Nanobody design against a DUF5071 domain-containing protein from Paenibacillus anaericanus

Target sequence: MKKIVGIRDLIPRDKHDFGRVEQLKNQPLENLRLILSELLKWLQDGNWPISKPIEDILIDFKHELLPYIIEILESEDVAWKYFVLNGLARKLSNDLLK

Starting nanobody sequence: QVQLQESGGGLVQAGGSLKLSCTASGLDGGFFVMGWFRQIARKKREFVASIVVQYGKTNYLDSVKGRFIISRDDAKNTLYLQMNSLKPEDTAVYYCAALSIDEDDDHFDLTIYWGQGTQVTVSS

Predicted complex (target, then binder):
Amino acid sequence: MKKIVGIRDLIPRDKHDFGRVEQLKNQPLENLRLILSELLKWLQDGNWPISKPIEDILIDFKHELLPYIIEILESEDVAWKYFVLNGLARKLSNDLLK
Amino acid sequence: QVQLQESGGGLVQAGGSLKLSCTASGLDGGFFVMGWFRQIARKKREFVASIVVQYGKTNYLDSVKGRFIISRDDAKNTLYLQMNSLKPEDTAVYYCAALSIDEDDDHFDLTIYWGQGTQVTVSS
Repeated sequence: MKKIVGIRDLIPRDKHDFGRVEQLKNQPLENLRLILSELLKWLQDGNWPISKPIEDILIDFKHELLPYIIEILESEDVAWKYFVLNGLARKLSNDLLK
Repeated sequence: QVQLQESGGGLVQAGGSLKLSCTASGLDGGFFVMGWFRQIARKKREFVASIVVQYGKTNYLDSVKGRFIISRDDAKNTLYLQMNSLKPEDTAVYYCAALSIDEDDDHFDLTIYWGQGTQVTVSS
């Protein structure tokens, strides 16, 4: 019954950890949901090499992202707000309004 | 102009229930997401619950899951929060929030609208 510990081992270690990102792509959303807040932190700088691949994984959560996006937009992290607004949030709103 | 008007706050004993309401007006096309946040004194405003307007999907803060129910009446453009099994820890100012899309030409922005807040006090 140590399901949370297993998925937490897949949280990327640094901005170049493409190995863990590839493993994340193979996880069901149910498992990724347990570390969603941690994965969103990799969007703090859109110039980080793994930021875009992680964004692509996260968009599949669709409307479940919205409470997290609201929290980021209300934060004091100006860069995080900028990259999330122009990336994840814009993509999500476009998908939901089609 | 966009206005969010909350009501339904008050004083209630632990174990009791309250139902908050939030009526939205002033935006053509409606809101993308509506939700409730709360602010406990000297702490950051925290997310409580949200609903995606078009699809009705809901999310909840873990500590209120199973006790609070968010809902929306499309005809009245009114958001509700049914709060059951209230605890003193739920004492806070509760804010209605709405997200709308502000997209014109090539500009994209999400705007967050806040209500004035309604006080909920849960006594032991």

The site is a mostly helical surface of the target, running from H63 to K98. It combines hydrophobic residues (L66, P67, I70, L73, L85, A89, L96, L97) with charged ones (E64, E71, E74, R90, K98). The starting nanobody meets it with all three CDR loops and with framework residues F37, F47 and W114.

Numbering is sequential along each chain and follows no antibody scheme. Every residue mentioned here from 63 to 98 is the target's, and all others are the binder's. The structures and binding changes are computed predictions, and none has been observed in an experiment.

The first mutant is K57A, in CDR2, where the lysine only grazes target H63. In the calculations, K57A is predicted to strengthen binding, and it becomes the best design so far. A57 packs against H63, and the backbone of neighbouring T58 gains a hydrogen bond to that histidine. V52 and Y55 also pick up contacts with target L96 and K98, respectively. Removing a long, charged side chain probably lets CDR2 settle closer to the target.

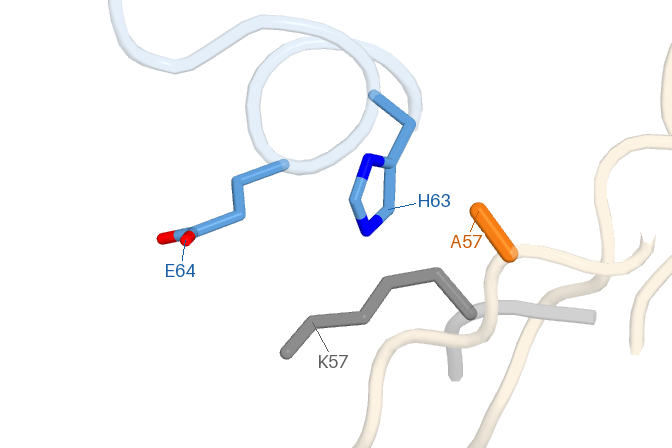
K57A near target H63 and E64, with the old side chain in gray, the new one in orange and target residues in blue. Only one of the repeated predictions is pictured each time, with dashes for its possible hydrogen bonds; some don't hold up in repeat predictions, and the text doesn't count them.

F32Y/T58S/F108S/I112Y replaces F32, which brushes target L66, L96 and L97, and T58, whose backbone bonds to H63. In CDR3, F108 lies against L85, A89, R90 and S93, and I112 against I70, L73 and E74. Predicted binding falls far below the best design so far, and the mutant is dropped. No reliable complex emerges. Losing the broad F108 ring is a plausible cause, though the other mutations could contribute.

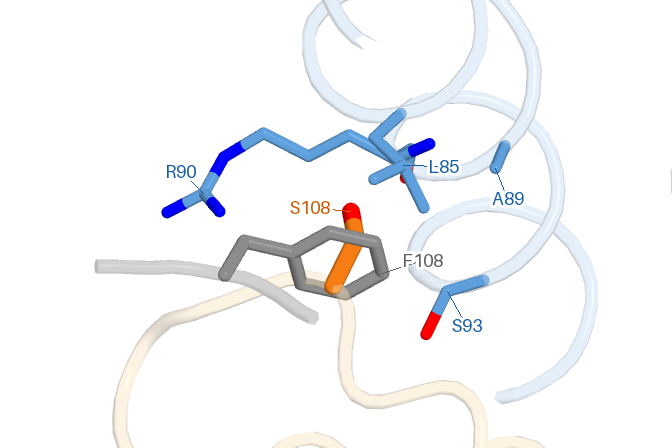
F108S beside target L85, A89, R90 and S93.

L99I/D106W alters two CDR3 residues: L99 rests on target I70, and D106 is marginally in touch with R90. This mutant is expected to associate less readily than the best design so far and is set aside. I99 still meets I70, W106 finds no lasting partner, and binder I101 loses target L97. The tryptophan seems to add bulk without burying it, but neither mutation is isolated.

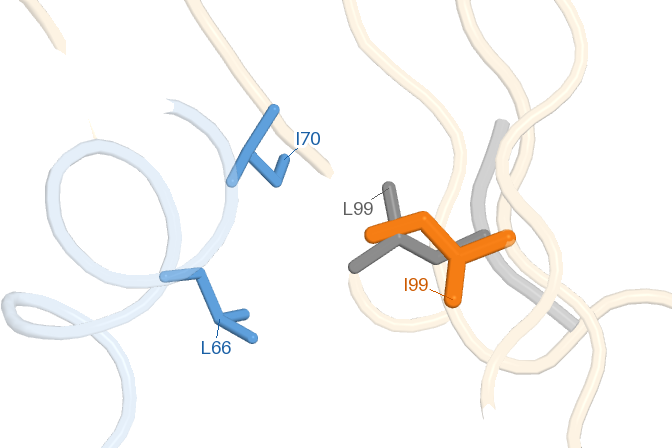
L99I near target L66 and I70.

F32W/I101L changes F32, in light contact with target L66, L96 and L97, and its interface neighbour I101, which sits on S93 and L97. Carrying both, the binder is predicted to bind far worse, so neither is kept. The complex cannot be placed with confidence. A larger ring and a differently branched side chain may crowd the area around L97.

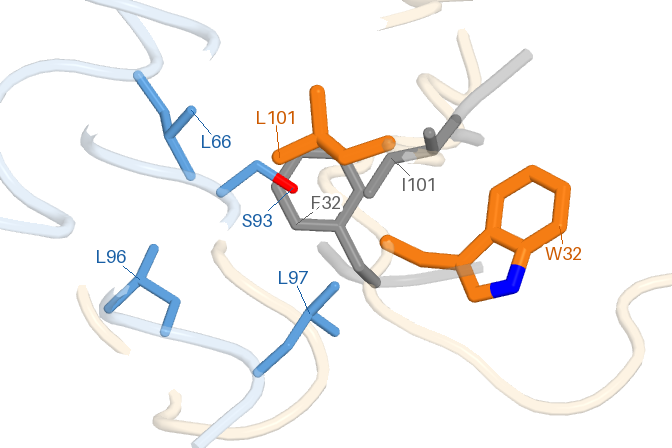
F32W and I101L near target L66, S93, L96 and L97.

Q54Y/F108Y/D109F/L110F puts aromatic side chains at four positions. Q54 skims target L96, L97 and K98, F108 covers L85, A89, R90 and S93, D109 skims L85, and L110 lies on L73 and L85. The set is predicted to weaken binding greatly and is discarded. There is no dependable pose to inspect, although three consecutive rings in CDR3 may be hard to accommodate.

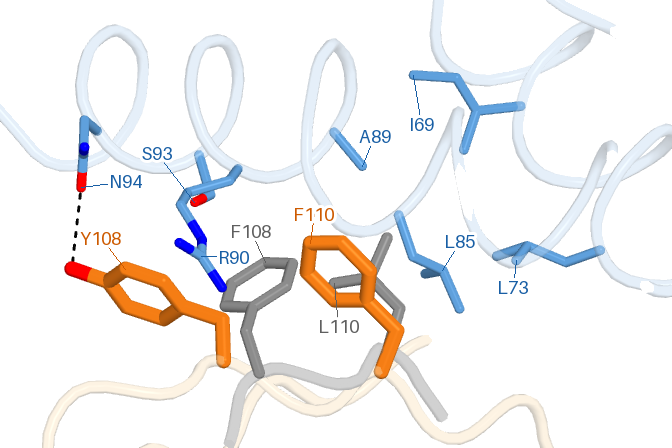
F108Y and L110F near target L73, L85, A89, R90 and S93.

L99F/L110V enlarges the leucine on target I70 and shortens the one on L73 and L85. Computed binding is sharply down against the best design so far, which stays in place. Again no trustworthy pose results. A rigid ring at 99 could overfill its space while valine offers less surface at 110, but no modelled contacts confirm either idea.

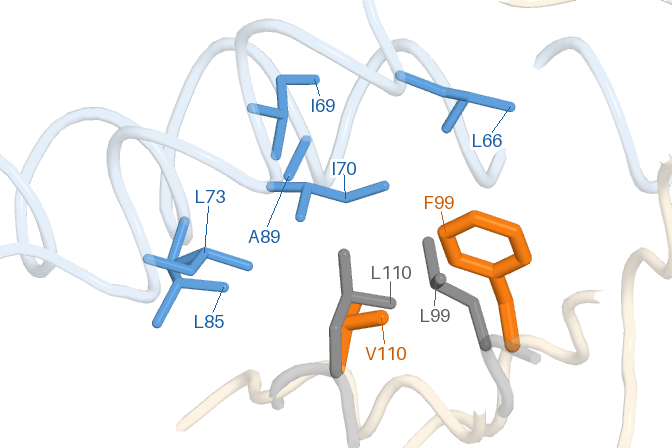
L99F and L110V near target L66, I70, L73 and L85.

In F32Q/E103L, both old residues are loosely engaged, F32 with target L66, L96 and L97, and E103 with R90. The mutant is expected to associate about as readily as the best design so far and is not adopted. Q32 meets L97, L103 reaches N94 and L97, and I101 gains L96. Meanwhile Y55 loses L97, L110 loses L85 and I112 loses E74. Gains and losses appear to cancel, and an aromatic ring at 32 looks dispensable.

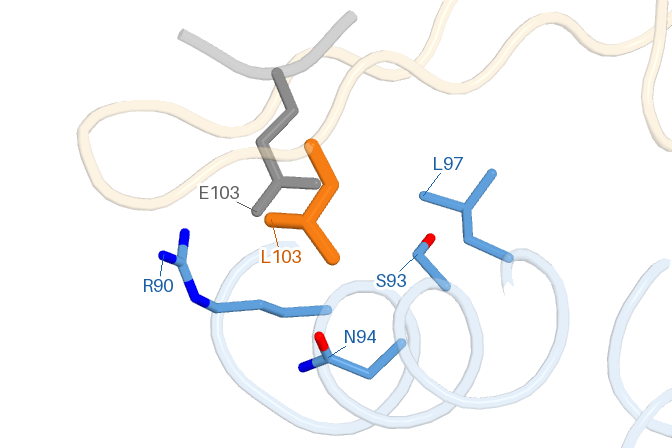
E103L near target R90, S93, N94 and L97, with the old binder laid onto the new pose.

D106L alone replaces the aspartate that just reaches target R90. With it, the binder is predicted to bind much like the best design so far, and D106 is retained. Leucine makes no steady contact, just as tryptophan made none. Position 106 probably contributes little to the interface.

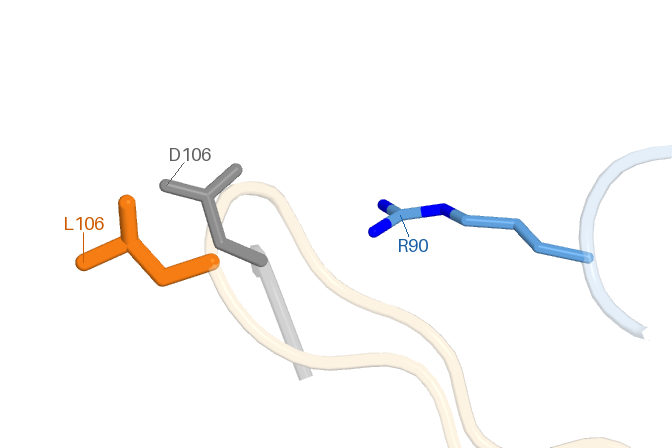
D106L near target R90.

Y55F/F108R removes the hydroxyl from Y55, which packs along target L96, L97 and K98 and hydrogen bonds to the K98 backbone. It also replaces the ring lying on L85, A89, R90 and S93. The calculations predict much weaker binding, and the pair is rejected. No convincing complex is found. Arginine at 108 would bring a positive charge next to target R90, a likely liability, though Y55F is not tested separately.

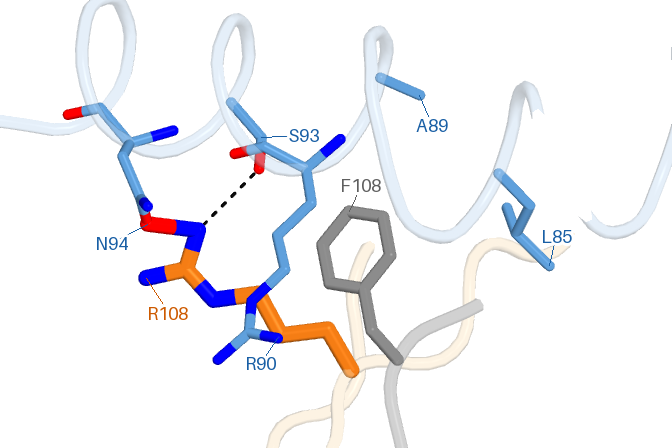
F108R near target L85, A89, R90, S93 and N94.

V33A/Q54K trims V33, which rests on target L66 from CDR1, and replaces Q54, at the fringe of L96, L97 and K98. Predicted binding is up, making this the best design so far. A33 only grazes L66, while K54 hydrogen bonds to the L97 backbone. In the framework, F37 gains P67 and R45 forms a salt bridge with E74, although Y55 loses packing on L97 and K98, and N59 on H63. The scattered changes suggest that the binder reseats itself, and either mutation could be responsible.

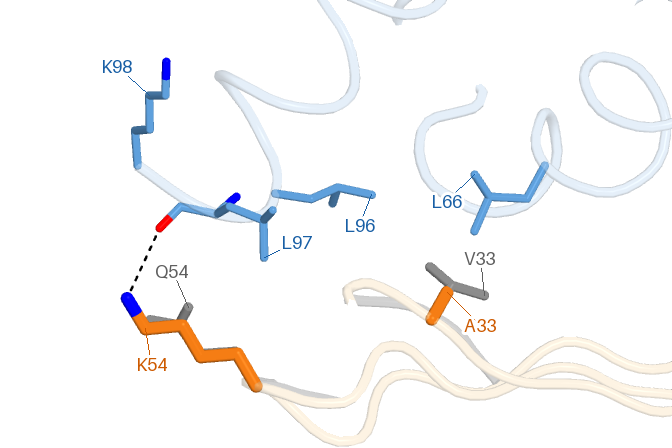
V33A and Q54K near target L66, L96, L97 and K98.

L110V/I112N changes L110, on target L73 and L85, and I112, on I70, L73 and E74. The mutant is expected to associate less readily than the best design so far and goes no further. V110 keeps both partners, but N112 retains only I70. The salt bridges from binder K44 to E71 and R45 to E74 disappear, as does the contact between I101 and L97. A polar amide probably covers I70 and L73 less well than isoleucine does.

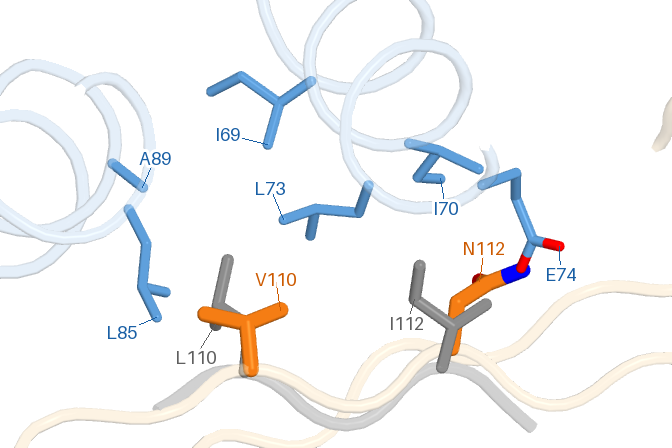
L110V and I112N near target I70, L73, E74 and L85.

F32L/F108T removes two rings. F32 now packs against target L66, S93, L96 and L97, and F108 against L85, A89, R90 and S93. Carrying this pair, the binder is predicted to bind far worse, and both rings stay. L32 keeps L96 and L97, whereas T108 keeps only R90. New hydrogen bonds from E103 to S93 and from the D105 backbone to R90 do not compensate. Since glutamine was tolerated at 32, uncovering L85 and A89 is the likelier cost.

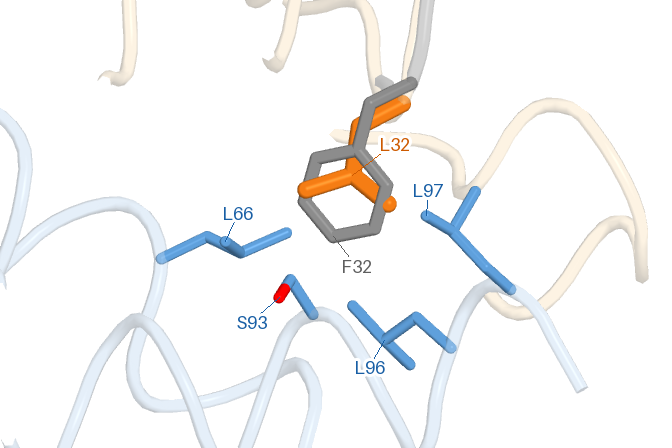
F32L near target L66, S93, L96 and L97.

F108R/D109P changes the ring on target L85, A89, R90 and S93 along with the aspartate that skirts L85. Binding is predicted to weaken greatly, and the mutant is dropped. P109 reaches L85 and R90, but R108 holds no stable contact. The salt bridges from E103 to R90 and R45 to E74 are lost, and I112 leaves E74. Charge repulsion from R90 may push the arginine away, and proline may also distort the loop.

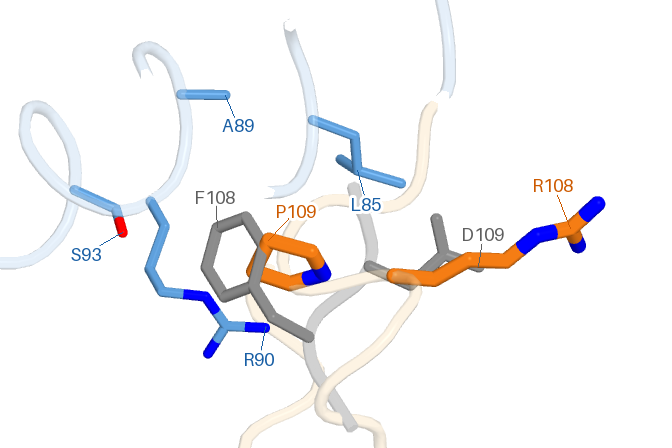
F108R and D109P near target L85, A89, R90 and S93.

F32V/V52L shrinks the CDR1 residue on target L66, S93, L96 and L97 and lengthens the CDR2 residue on H63. Computed binding rises, and this becomes the best design so far. V32 touches only L97, while L52 spans H63 and L97. K54 and I101 gain packing on K98 but lose their L97 contacts, and F37 loses I70. The longer leucine may use room vacated by the ring, so the two mutations could work as a pair.

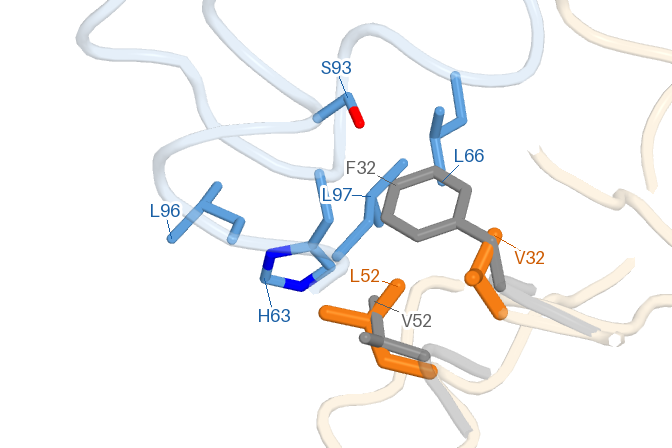
F32V and V52L near target H63, L66, S93, L96 and L97.

Y55I/A57G alters two CDR2 residues, Y55 on target L96 and A57 on H63. The mutant is expected to associate about as readily as the best design so far and is not carried forward. Both new residues only brush those partners. The looser packing has no evident cost, suggesting that neither side chain is a major anchor.

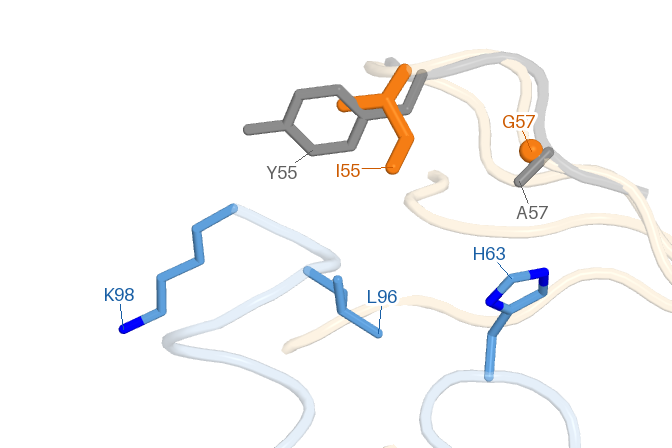
Y55I and A57G near target H63, L96 and K98.

L99I/E103D/F108W/L110M reworks CDR3. L99 now only skims target L66 and L97, and E103 forms salt bridges with R90 and K98. F108 covers L85, A89, R90 and S93, and L110 lies on L73 and L85. With these mutations, the binder is predicted to bind better and becomes the best design so far. W108 preserves the ring's contacts and adds a hydrogen bond to the L85 backbone, which an indole NH can donate and phenylalanine cannot. D103 keeps both salt bridges and packs on K98, M110 meets L73 and A89, and I99, F37 and W114 all gain I70. The credit belongs to the set, especially as L99I also appeared in a mutant predicted to be weaker.

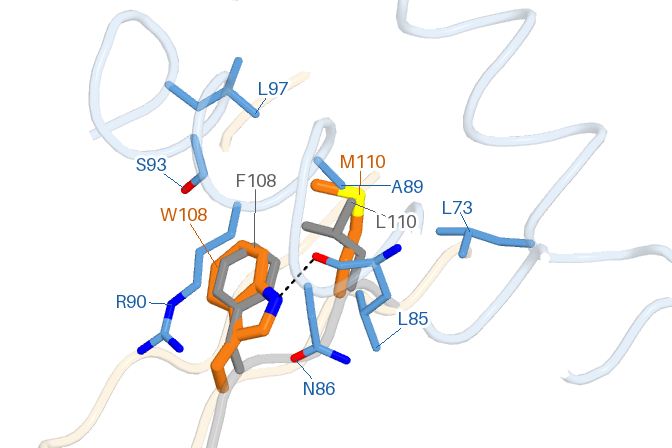
F108W and L110M near target L73, L85, N86, A89, R90 and S93.

A33G/I101L/D103E/D109E changes A33 and D109, which graze target L66 and L85 respectively, I101, which rests on K98, and D103, which bridges R90 and K98. The calculations predict far weaker binding, and the set is rejected. No reliable pose remains. Glutamate served at 103 in earlier designs, so suspicion falls more on I101L, shared with another large predicted loss, or on glycine loosening CDR1.

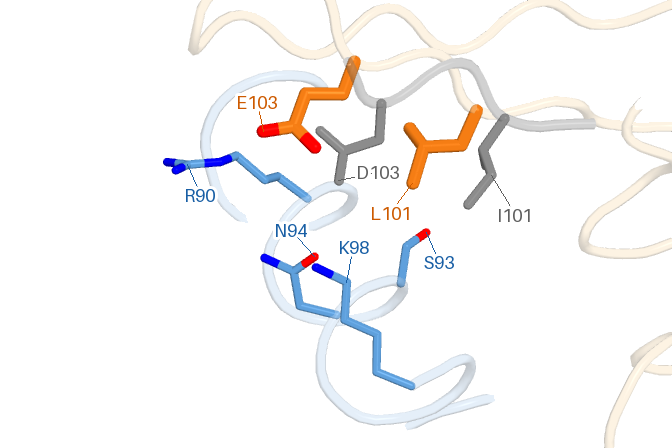
I101L and D103E near target R90, S93, N94 and K98.

K54L/Y55G replaces two residues that hydrogen bond to the backbone of target K98, with K54 also packing on K98 and Y55 on L96. Predicted binding is about level with the best design so far, which is retained. L54 meets L97, G55 has no steady contact, L52 gains L96, and I101 loses K98. Hydrophobic packing may offset the lost hydrogen bonds, which, if exposed to water, would be worth little anyway.

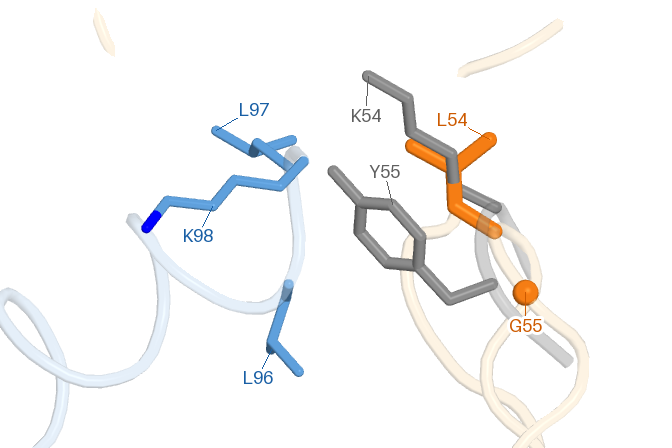
K54L and Y55G near target L96, L97 and K98.

V32I/A33P/D103E/M110S changes V32 on target L97, A33 at the edge of L66, D103 between R90 and K98, and M110 on L73 and A89. The mutant is expected to associate far less readily and is discarded. Its pose is too uncertain to interpret. Serine would leave a hydrophobic patch uncovered and proline could strain CDR1, but the causes cannot be separated.

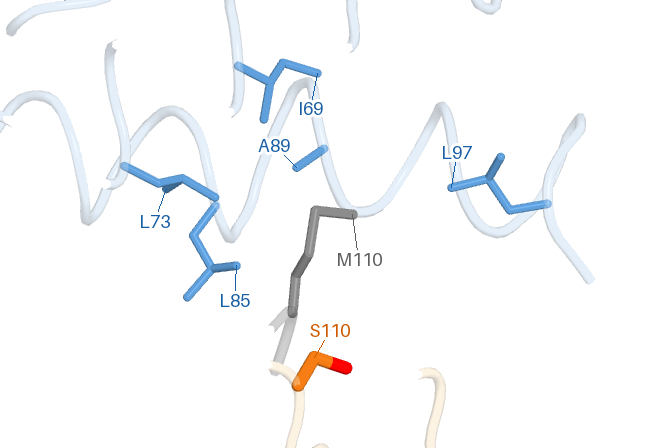
M110S near target I69, L73, L85, A89 and L97, with the mutant laid onto the earlier design's pose.

The best design overall is F32V/V33A/V52L/Q54K/K57A/L99I/E103D/F108W/L110M. It is predicted to bind far better than the starting nanobody, with a confidently modelled interface.

Final sequence: QVQLQESGGGLVQAGGSLKLSCTASGLDGGFVAMGWFRQIARKKREFVASILVKYGATNYLDSVKGRFIISRDDAKNTLYLQMNSLKPEDTAVYYCAAISIDDDDDHWDMTIYWGQGTQVTVSS

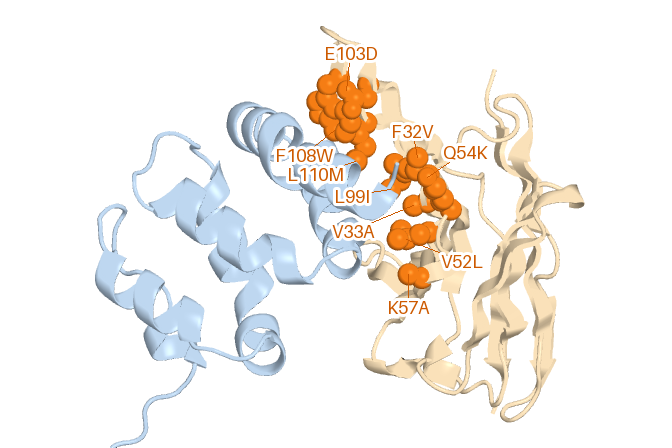
The final complex, with the target in pale blue, the binder in pale orange and side chains that differ from the start as orange spheres.

The predictions favor a large aromatic residue at binder position 108, covering target L85, A89, R90 and S93, with tryptophan also able to bond to the L85 backbone. They favor aliphatic side chains at 99, 110 and 112 which, with framework F37, F47 and W114, cover the surface formed by P67, I70 and L73. Around this core, an acid at 103 pairs with R90 and K98, K44 pairs with E71, and W114 hydrogen bonds to E74. Toward H63 and L97, the preferred combination is small residues at 32, 33 and 57, leucine at 52 and isoleucine at 101. Positions 54 and 55 tolerate varied side chains, and hydrophobic ones at 106 show no benefit.

The changes to avoid are small, polar or positively charged residues at 108, shortened or polar ones at 110 and 112, leucine at 101, and larger rings at 32 or 99. Each of these appeared only alongside other mutations, so the evidence is strongest where a pattern recurs, as it does at 108.